# A nanobody on the surface of RelE/StbE

The surface covered by this nanobody lies on the mRNA interferase RelE/StbE from Eubacteriales. It comprises the target's N-terminal tail, the strand that follows it, parts of two helices and a nearby loop, and it mixes acidic and basic side chains with a few nonpolar ones.

Target sequence: MREVDAVRYSKAAQKFIKKQDAKERNRIKKAIEDNLKHVPATGDIKPLAGFFDGRKRLQIGSIRIIFKYDKDNHLLILSILDIGNRGDIYK

Starting nanobody: QVQLVESGGGLVQAGGSLRLSCGASGTVESITTMGWYRQASGKQRELVASIASTGKIVYADSVKGRFTISRDNAKNTVYLQMNSLKPEDTAVYYCKALLFFDFQENPYWGQGTQVTVSS

Numbering runs sequentially along each chain and follows no antibody scheme. Nothing here is measured: structures and outcomes alike come from computational prediction.

At the start, the binder's CDR2 lies against target M1, E3, K30, E33 and D34. Its CDR3 follows the target from D5 to Y9 and reaches Q14, I17, K18 and K37. Each design makes two swaps in the best binder so far, called the incumbent, and the swaps are carried forward only if the design displaces it.

## The target's strand and the helices beside it

The first design combines E105M and N106Y, and the predicted effect on binding is strongly unfavorable. Binder E105 pairs its backbone with target V7, hydrogen-bonds to target Y9 and forms a salt bridge with target K37, while binder N106 hydrogen-bonds to target R8. After the swaps the nanobody sits differently, with its methionine against target I77 and its tyrosine without a lasting partner. The lost polar contacts probably help hold CDR3 in register with the strand.

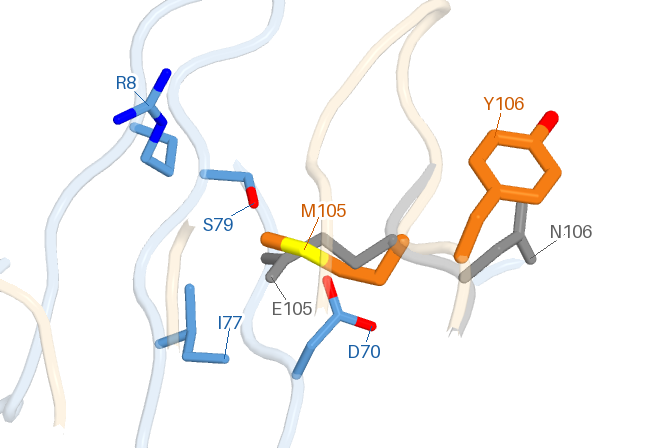
E105M and N106Y near target R8, D70, I77 and S79, with the binders superimposed, old side chains gray, new ones orange and target residues blue. Each close-up shows one of several predicted models, with close polar atoms joined by dashes; the text counts only contacts that most of the models share.

When T32D and K96G are set against the incumbent, the predicted advantage goes to the incumbent by a wide margin. Binder T32 only grazes target E33 and K37, as binder K96 does target V4 and D5, yet the variant has no reliable placement. An aspartate may be repelled by target E33, and the glycine removes a positive charge near target D5.

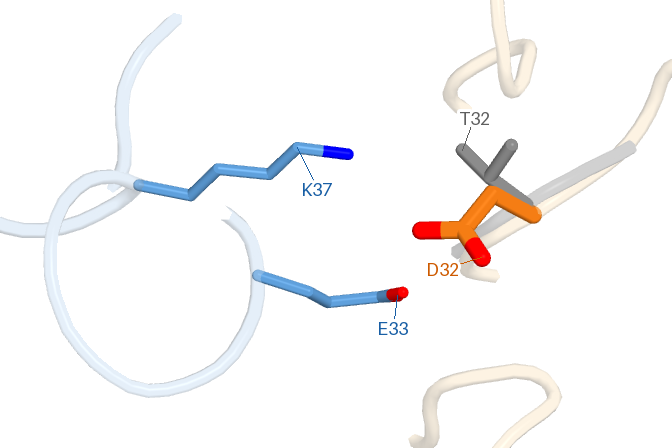
T32D, overlaid on the earlier pose beside target E33 and K37.

The pair under evaluation next is S53W and F100L, and the result is predicted to be a far looser binder. The serine hydrogen-bonds to target E33 and the phenylalanine rests on target Y9. With both replaced, the position of the nanobody is uncertain. Crowding by tryptophan and the loss of an aromatic partner for target Y9 are both plausible causes.

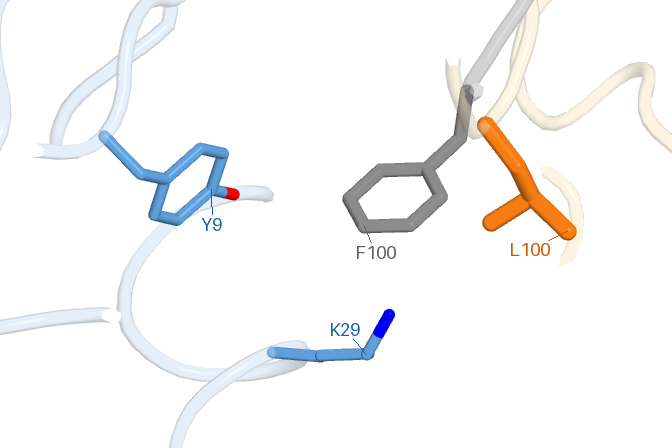
F100L, overlaid on the earlier pose with target Y9 and K29.

With K56R and L98K, predicted binding suffers badly. Binder K56 lies along target D34 and hydrogen-bonds to its backbone, while binder L98 just brushes target D5. Arginine keeps the charge at position 56 but changes its shape, and lysine puts a charge in place of a hydrocarbon at 98. No dependable complex emerges to show which matters.

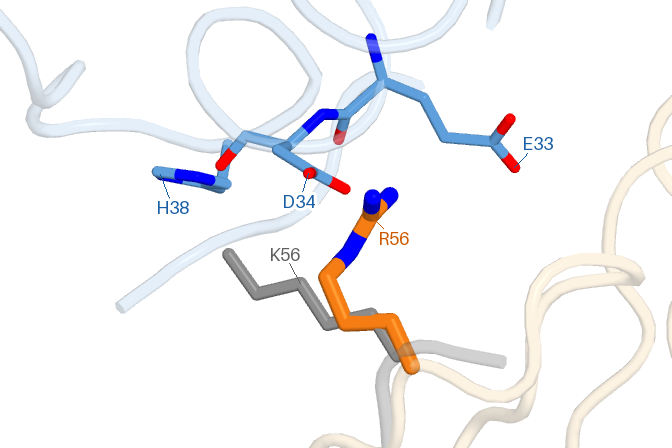
K56R, overlaid on the earlier pose near target E33, D34 and H38.

K56Y together with F100L is expected to weaken the complex greatly. The tyrosine gives up the lysine's hold on target D34 and finds no steady replacement, and the leucine scarcely reaches target Y9. F100L now appears in two poor designs, which suggests that the ring is useful, although neither design isolates it.

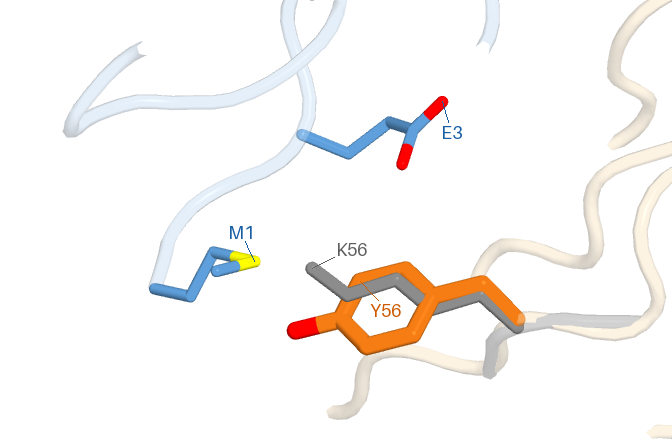
K56Y, with the binders superimposed and target M1 and E3 drawn.

## Around target R8, E3 and D34

Next come F101K and N106D, and predicted affinity improves. Binder position 101 makes no lasting contact as either residue. At 106, the hydrogen bond to target R8 becomes a salt bridge, and elsewhere binder T32 gains a hydrogen bond to target K37. Aspartate adds a complementary charge with almost no change in shape, making it the likelier source of the gain, though an indirect contribution from the lysine remains possible. The design becomes the incumbent, and both swaps are carried forward.

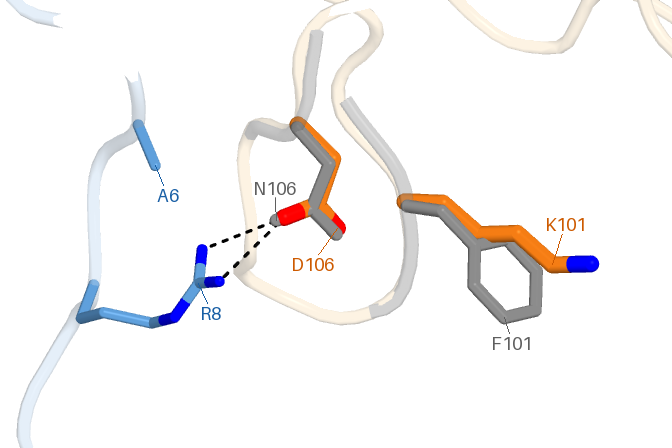
N106D and F101K, with target A6 and R8.

For T33I with S50T, the computed effect on binding is roughly nil. Isoleucine, like the threonine it replaces, only skims the target. At binder position 50 the hydrogen bond to target E3 fades to a slight touch. Binder T32 also loses its bond to target K37, while binder E105 gains packing against target Y9. These changes may offset one another, and the incumbent stays.

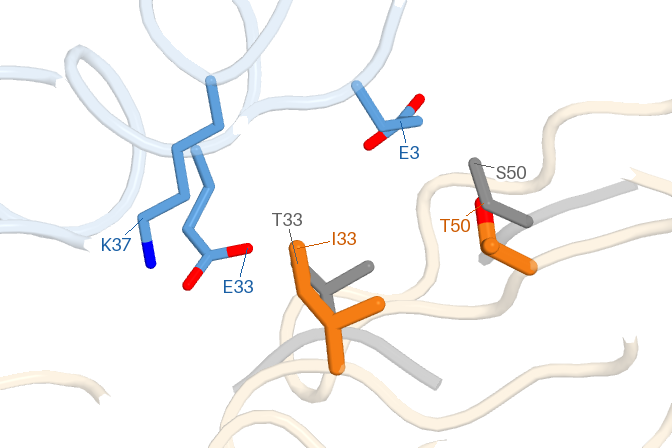
T33I and S50T beside target E3, E33 and K37.

Between the incumbent and a design with K56T and F103L, the predicted advantage lies with the incumbent. Binder F103 nestles among target Y9, Q14, I17 and K18, whereas leucine retains only Q14 and K18. The threonine hydrogen-bonds to target D34 but lacks the lysine's packing. Both replacements cover less surface, and new contacts from binder Q104 and E105 to target Y9 apparently fail to compensate.

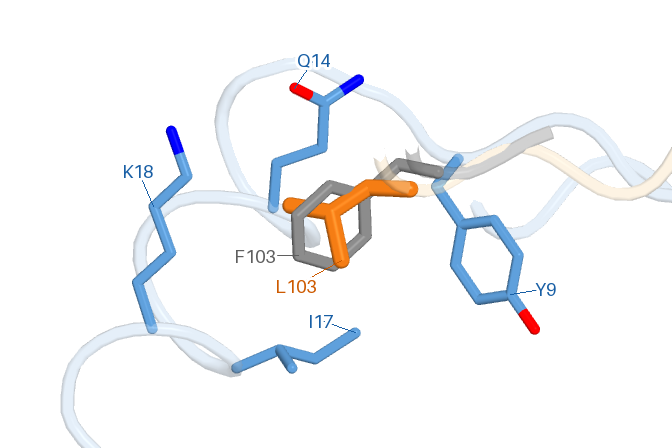
F103L among target Y9, Q14, I17 and K18.

The design carrying T32S and V58G is modelled as a looser binder than the incumbent. Serine keeps a hydroxyl but not the hydrogen bond to target K37, perhaps because threonine's methyl group helps orient it. Glycine has no side chain to replace the valine against target M1. Binder E105 gains packing on target Y9, but each swapped position loses a contact.

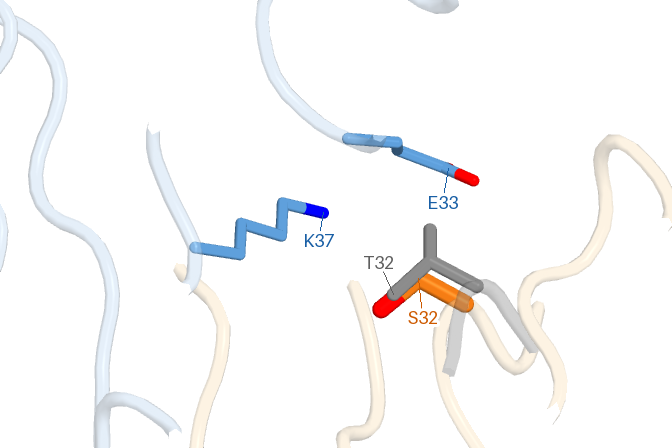
T32S beside target E33 and K37.

## The helix faces and the edge of the strand

In the case of S53H and D106Y, predicted binding suffers severely. In the incumbent, binder S53 hydrogen-bonds to target K29 and E33, and binder D106 pairs with target R8. The variant cannot be placed with confidence. Tyrosine removes the complementary charge, and histidine, like tryptophan earlier, may be too large for the serine's site.

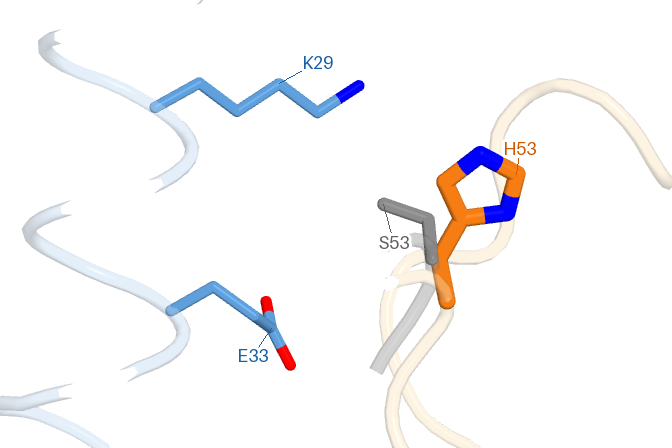
S53H near target K29 and E33.

T32N with F103G is expected to weaken the complex. Asparagine hydrogen-bonds to target K29 in place of K37, and binder T54 shifts its bond from target D34 to E33. Binder K96 loses a bond to the backbone of target V4. The glycine pairs its backbone with target Y9 but gives up all of the ring's packing, which a backbone bond probably cannot replace.

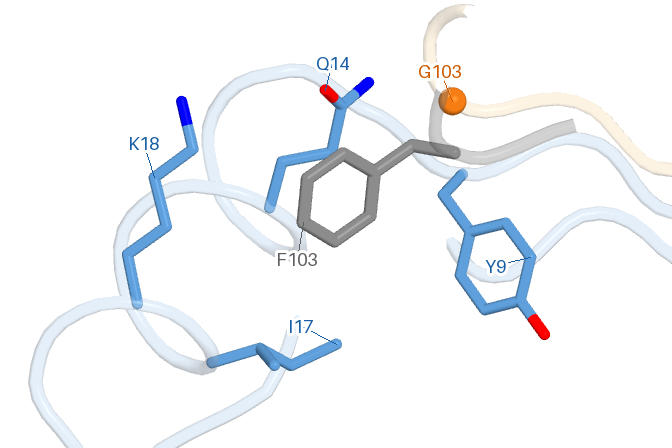
F103G with target Y9, Q14, I17 and K18.

E105D and D106N follow, and predicted affinity falls steeply. The aspartate keeps the backbone pairing with target V7 and the salt bridge to target K37, but loses hydrogen bonds to target R8 and Y9. The asparagine returns the salt bridge with target R8 to a hydrogen bond. Binder L47 and P107 also lose their packing on target E3 and D5, respectively. A shorter acid at 105 may keep its partner only by shifting the surrounding interface, compounding the loss of charge at 106.

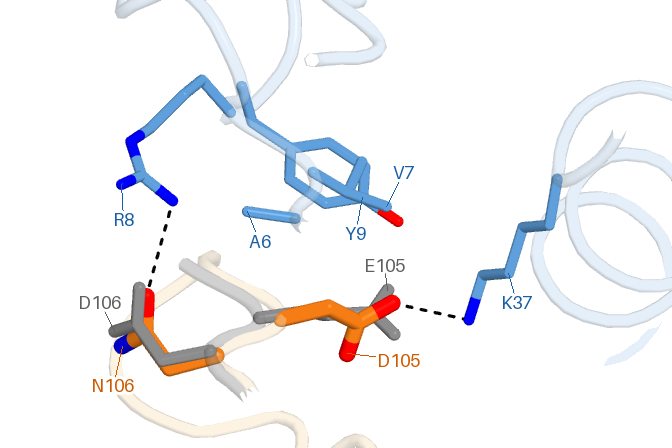
E105D and D106N with target A6, V7, R8, Y9 and K37.

## The target's N-terminal tail

The computed effect of S50H with F103E is strongly unfavorable. The swaps remove the hydroxyl that bonds to target E3 and the ring that lies between target Y9 and the neighboring helix, and no trustworthy arrangement results. Histidine may crowd the tail. Glutamate probably pays a price for shedding water beside target I17, even with target K18 nearby.

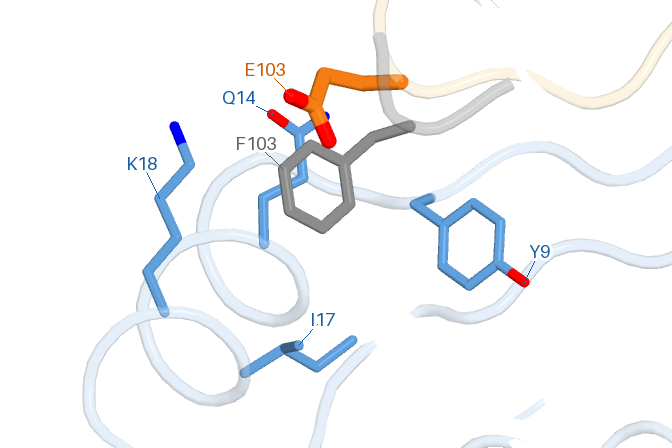
F103E with target Y9, Q14, I17 and K18.

Comparing S50N and P107L with the incumbent gives the incumbent a large predicted advantage. Both original residues meet the tail, the serine bonding to target E3 and the proline resting on target D5. The variant's placement is too uncertain to interpret. Proline restricts the backbone, so its replacement may loosen CDR3 as well as alter a contact.

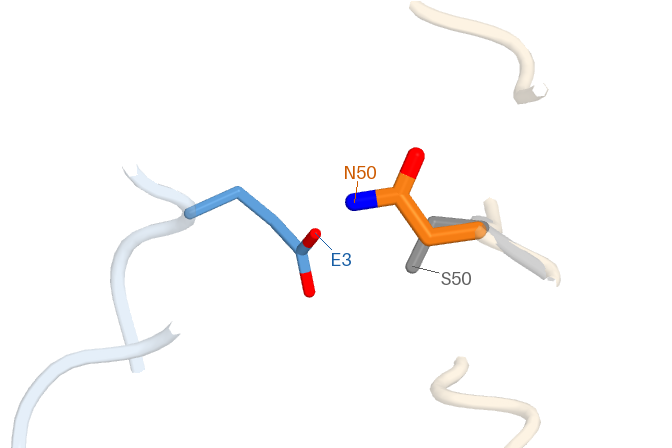
S50N, overlaid on the earlier pose beside target E3.

K96Y is evaluated next, also with P107L, and the resulting nanobody is predicted to bind far more loosely. In the incumbent, binder K96 hydrogen-bonds to the backbone of target V4 and forms a salt bridge with target D5. The swaps thus replace two partners of the same aspartate, which could explain why no convincing complex appears.

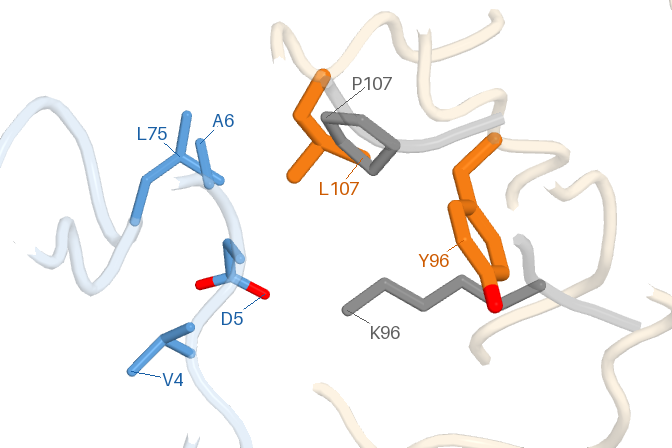
P107L and K96Y with target V4, D5, A6 and L75.

## CDR3 between the tail and the helices

As for L98K with F103N, modelled binding suffers greatly. The lysine only brushes target V4 and D5, so it brings a charge without forming a salt bridge. The asparagine bonds to target Q14 and the backbone of Y9, but of the ring's packing partners it keeps only Q14. Binder T32, S53 and T54 lose contacts with target K37, E33 and K30, respectively. A new bond from binder Y37 to target E3 seems too little to offset these losses.

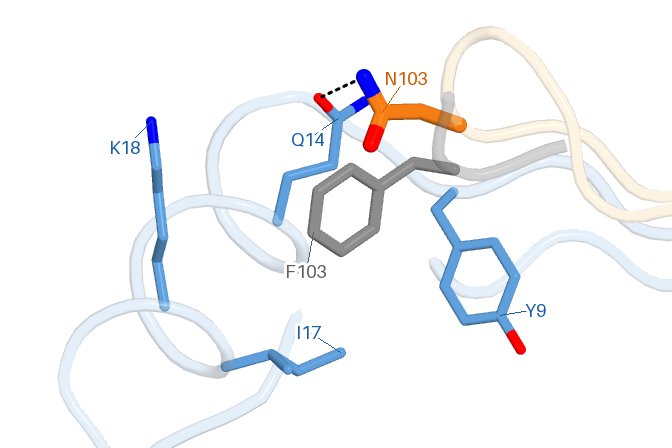
F103N among target Y9, Q14, I17 and K18.

L98R with Q104E is expected to strengthen the complex. Where leucine hardly meets the target, arginine hydrogen-bonds to the backbone of target V4 and forms a salt bridge with target E33. The glutamate lies against target R8 as the glutamine does, now with a complementary charge. Binder Y37 gains a bond to target E3, and binder F103 pairs its backbone with target Y9.

There are costs: binder R98 sits near the like charge of target K37, binder E105 sits near that of target E33, and binder T32, S53 and E105 give up hydrogen bonds. Arginine's longer reach and broad guanidinium group may engage partners that lysine misses, but the accompanying swaps differ, so this remains an inference. Both swaps pass into the new incumbent.

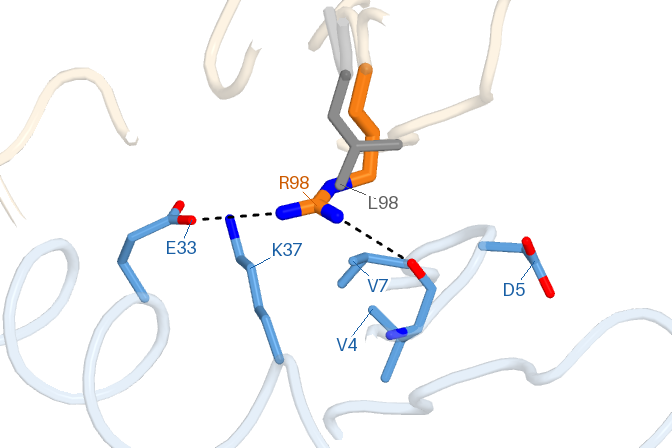
L98R with target V4, D5, V7, E33 and K37.

Then come K56Y and F103W, and predicted affinity is about maintained. Tryptophan keeps the backbone bond to target Y9 and all of the phenylalanine's packing partners. Tyrosine lies against target D34 and H38 without the lysine's hydrogen bonds. Its acceptance here points toward F100L as the trouble in the earlier K56Y design, though the surrounding sequence has changed. Neither swap is kept.

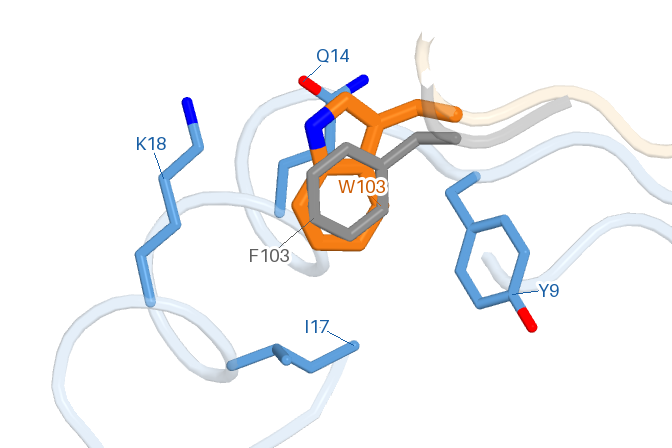
F103W among target Y9, Q14, I17 and K18.

For S50T with D106E, the predicted effect on binding is unfavorable. Glutamate preserves the salt bridge with target R8, while threonine again loses the hydrogen bond to target E3. That target residue also loses packing from binder L47 but gains a salt bridge with binder R98. Since S50T is tolerated alongside T33I, the contacts do not clearly explain the decline.

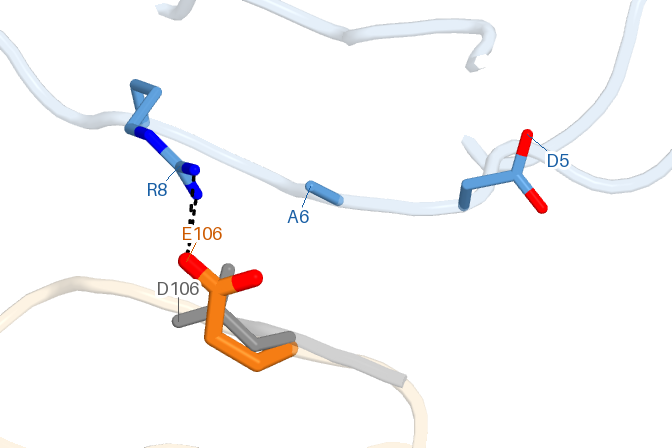
D106E beside target D5, A6 and R8.

## The interface as a whole

The best design overall carries L98R, F101K, Q104E and N106D, all in CDR3. It is predicted to bind far better than the starting nanobody, and its interface is modelled with confidence.

Final sequence: QVQLVESGGGLVQAGGSLRLSCGASGTVESITTMGWYRQASGKQRELVASIASTGKIVYADSVKGRFTISRDNAKNTVYLQMNSLKPEDTAVYYCKARLFKDFEEDPYWGQGTQVTVSS

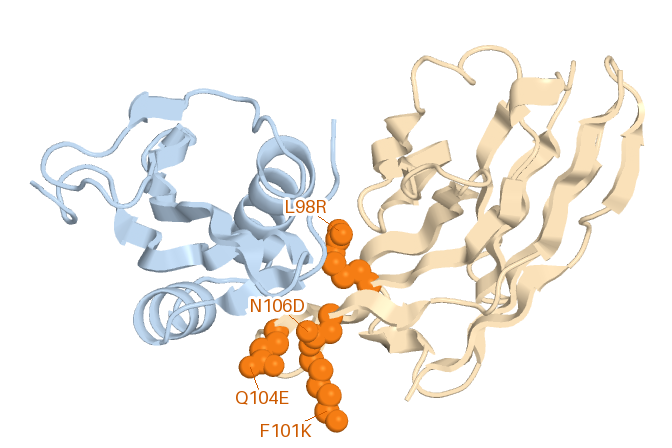
The whole final complex, with the target pale blue, the binder pale orange and the side chains that differ from the start as orange spheres.

The predictions favor a CDR3 that pairs its backbone with target V7 and Y9 and matches the charges around that strand. Binder E105 meets target K37, binder D106 and E104 meet target R8, binder K96 meets target D5, and binder R98 spans the gap between target V4 and E33. At binder position 103 they favor a large aromatic side chain, phenylalanine or tryptophan, to cover target Y9, Q14, I17 and K18.

Around this core, the favored designs keep binder F100 and P107, along with small hydroxyl-bearing residues in CDR2: S50 for target E3, and S53 and T54 by the helix bearing target E33 and D34. Binder position 56 appears to need enough length to lie along target D34, as lysine or tyrosine can.

The changes to avoid, on these predictions, are bulk at binder positions 50 and 53, a smaller nonaromatic residue at 103, a shortened or neutral side chain at 105, and loss of charge at 96 or 106. Equal charge is no assurance of an equal fit, as lysine and arginine at 98 suggest. Because every swap comes with a partner, these preferences are firmest where several designs agree.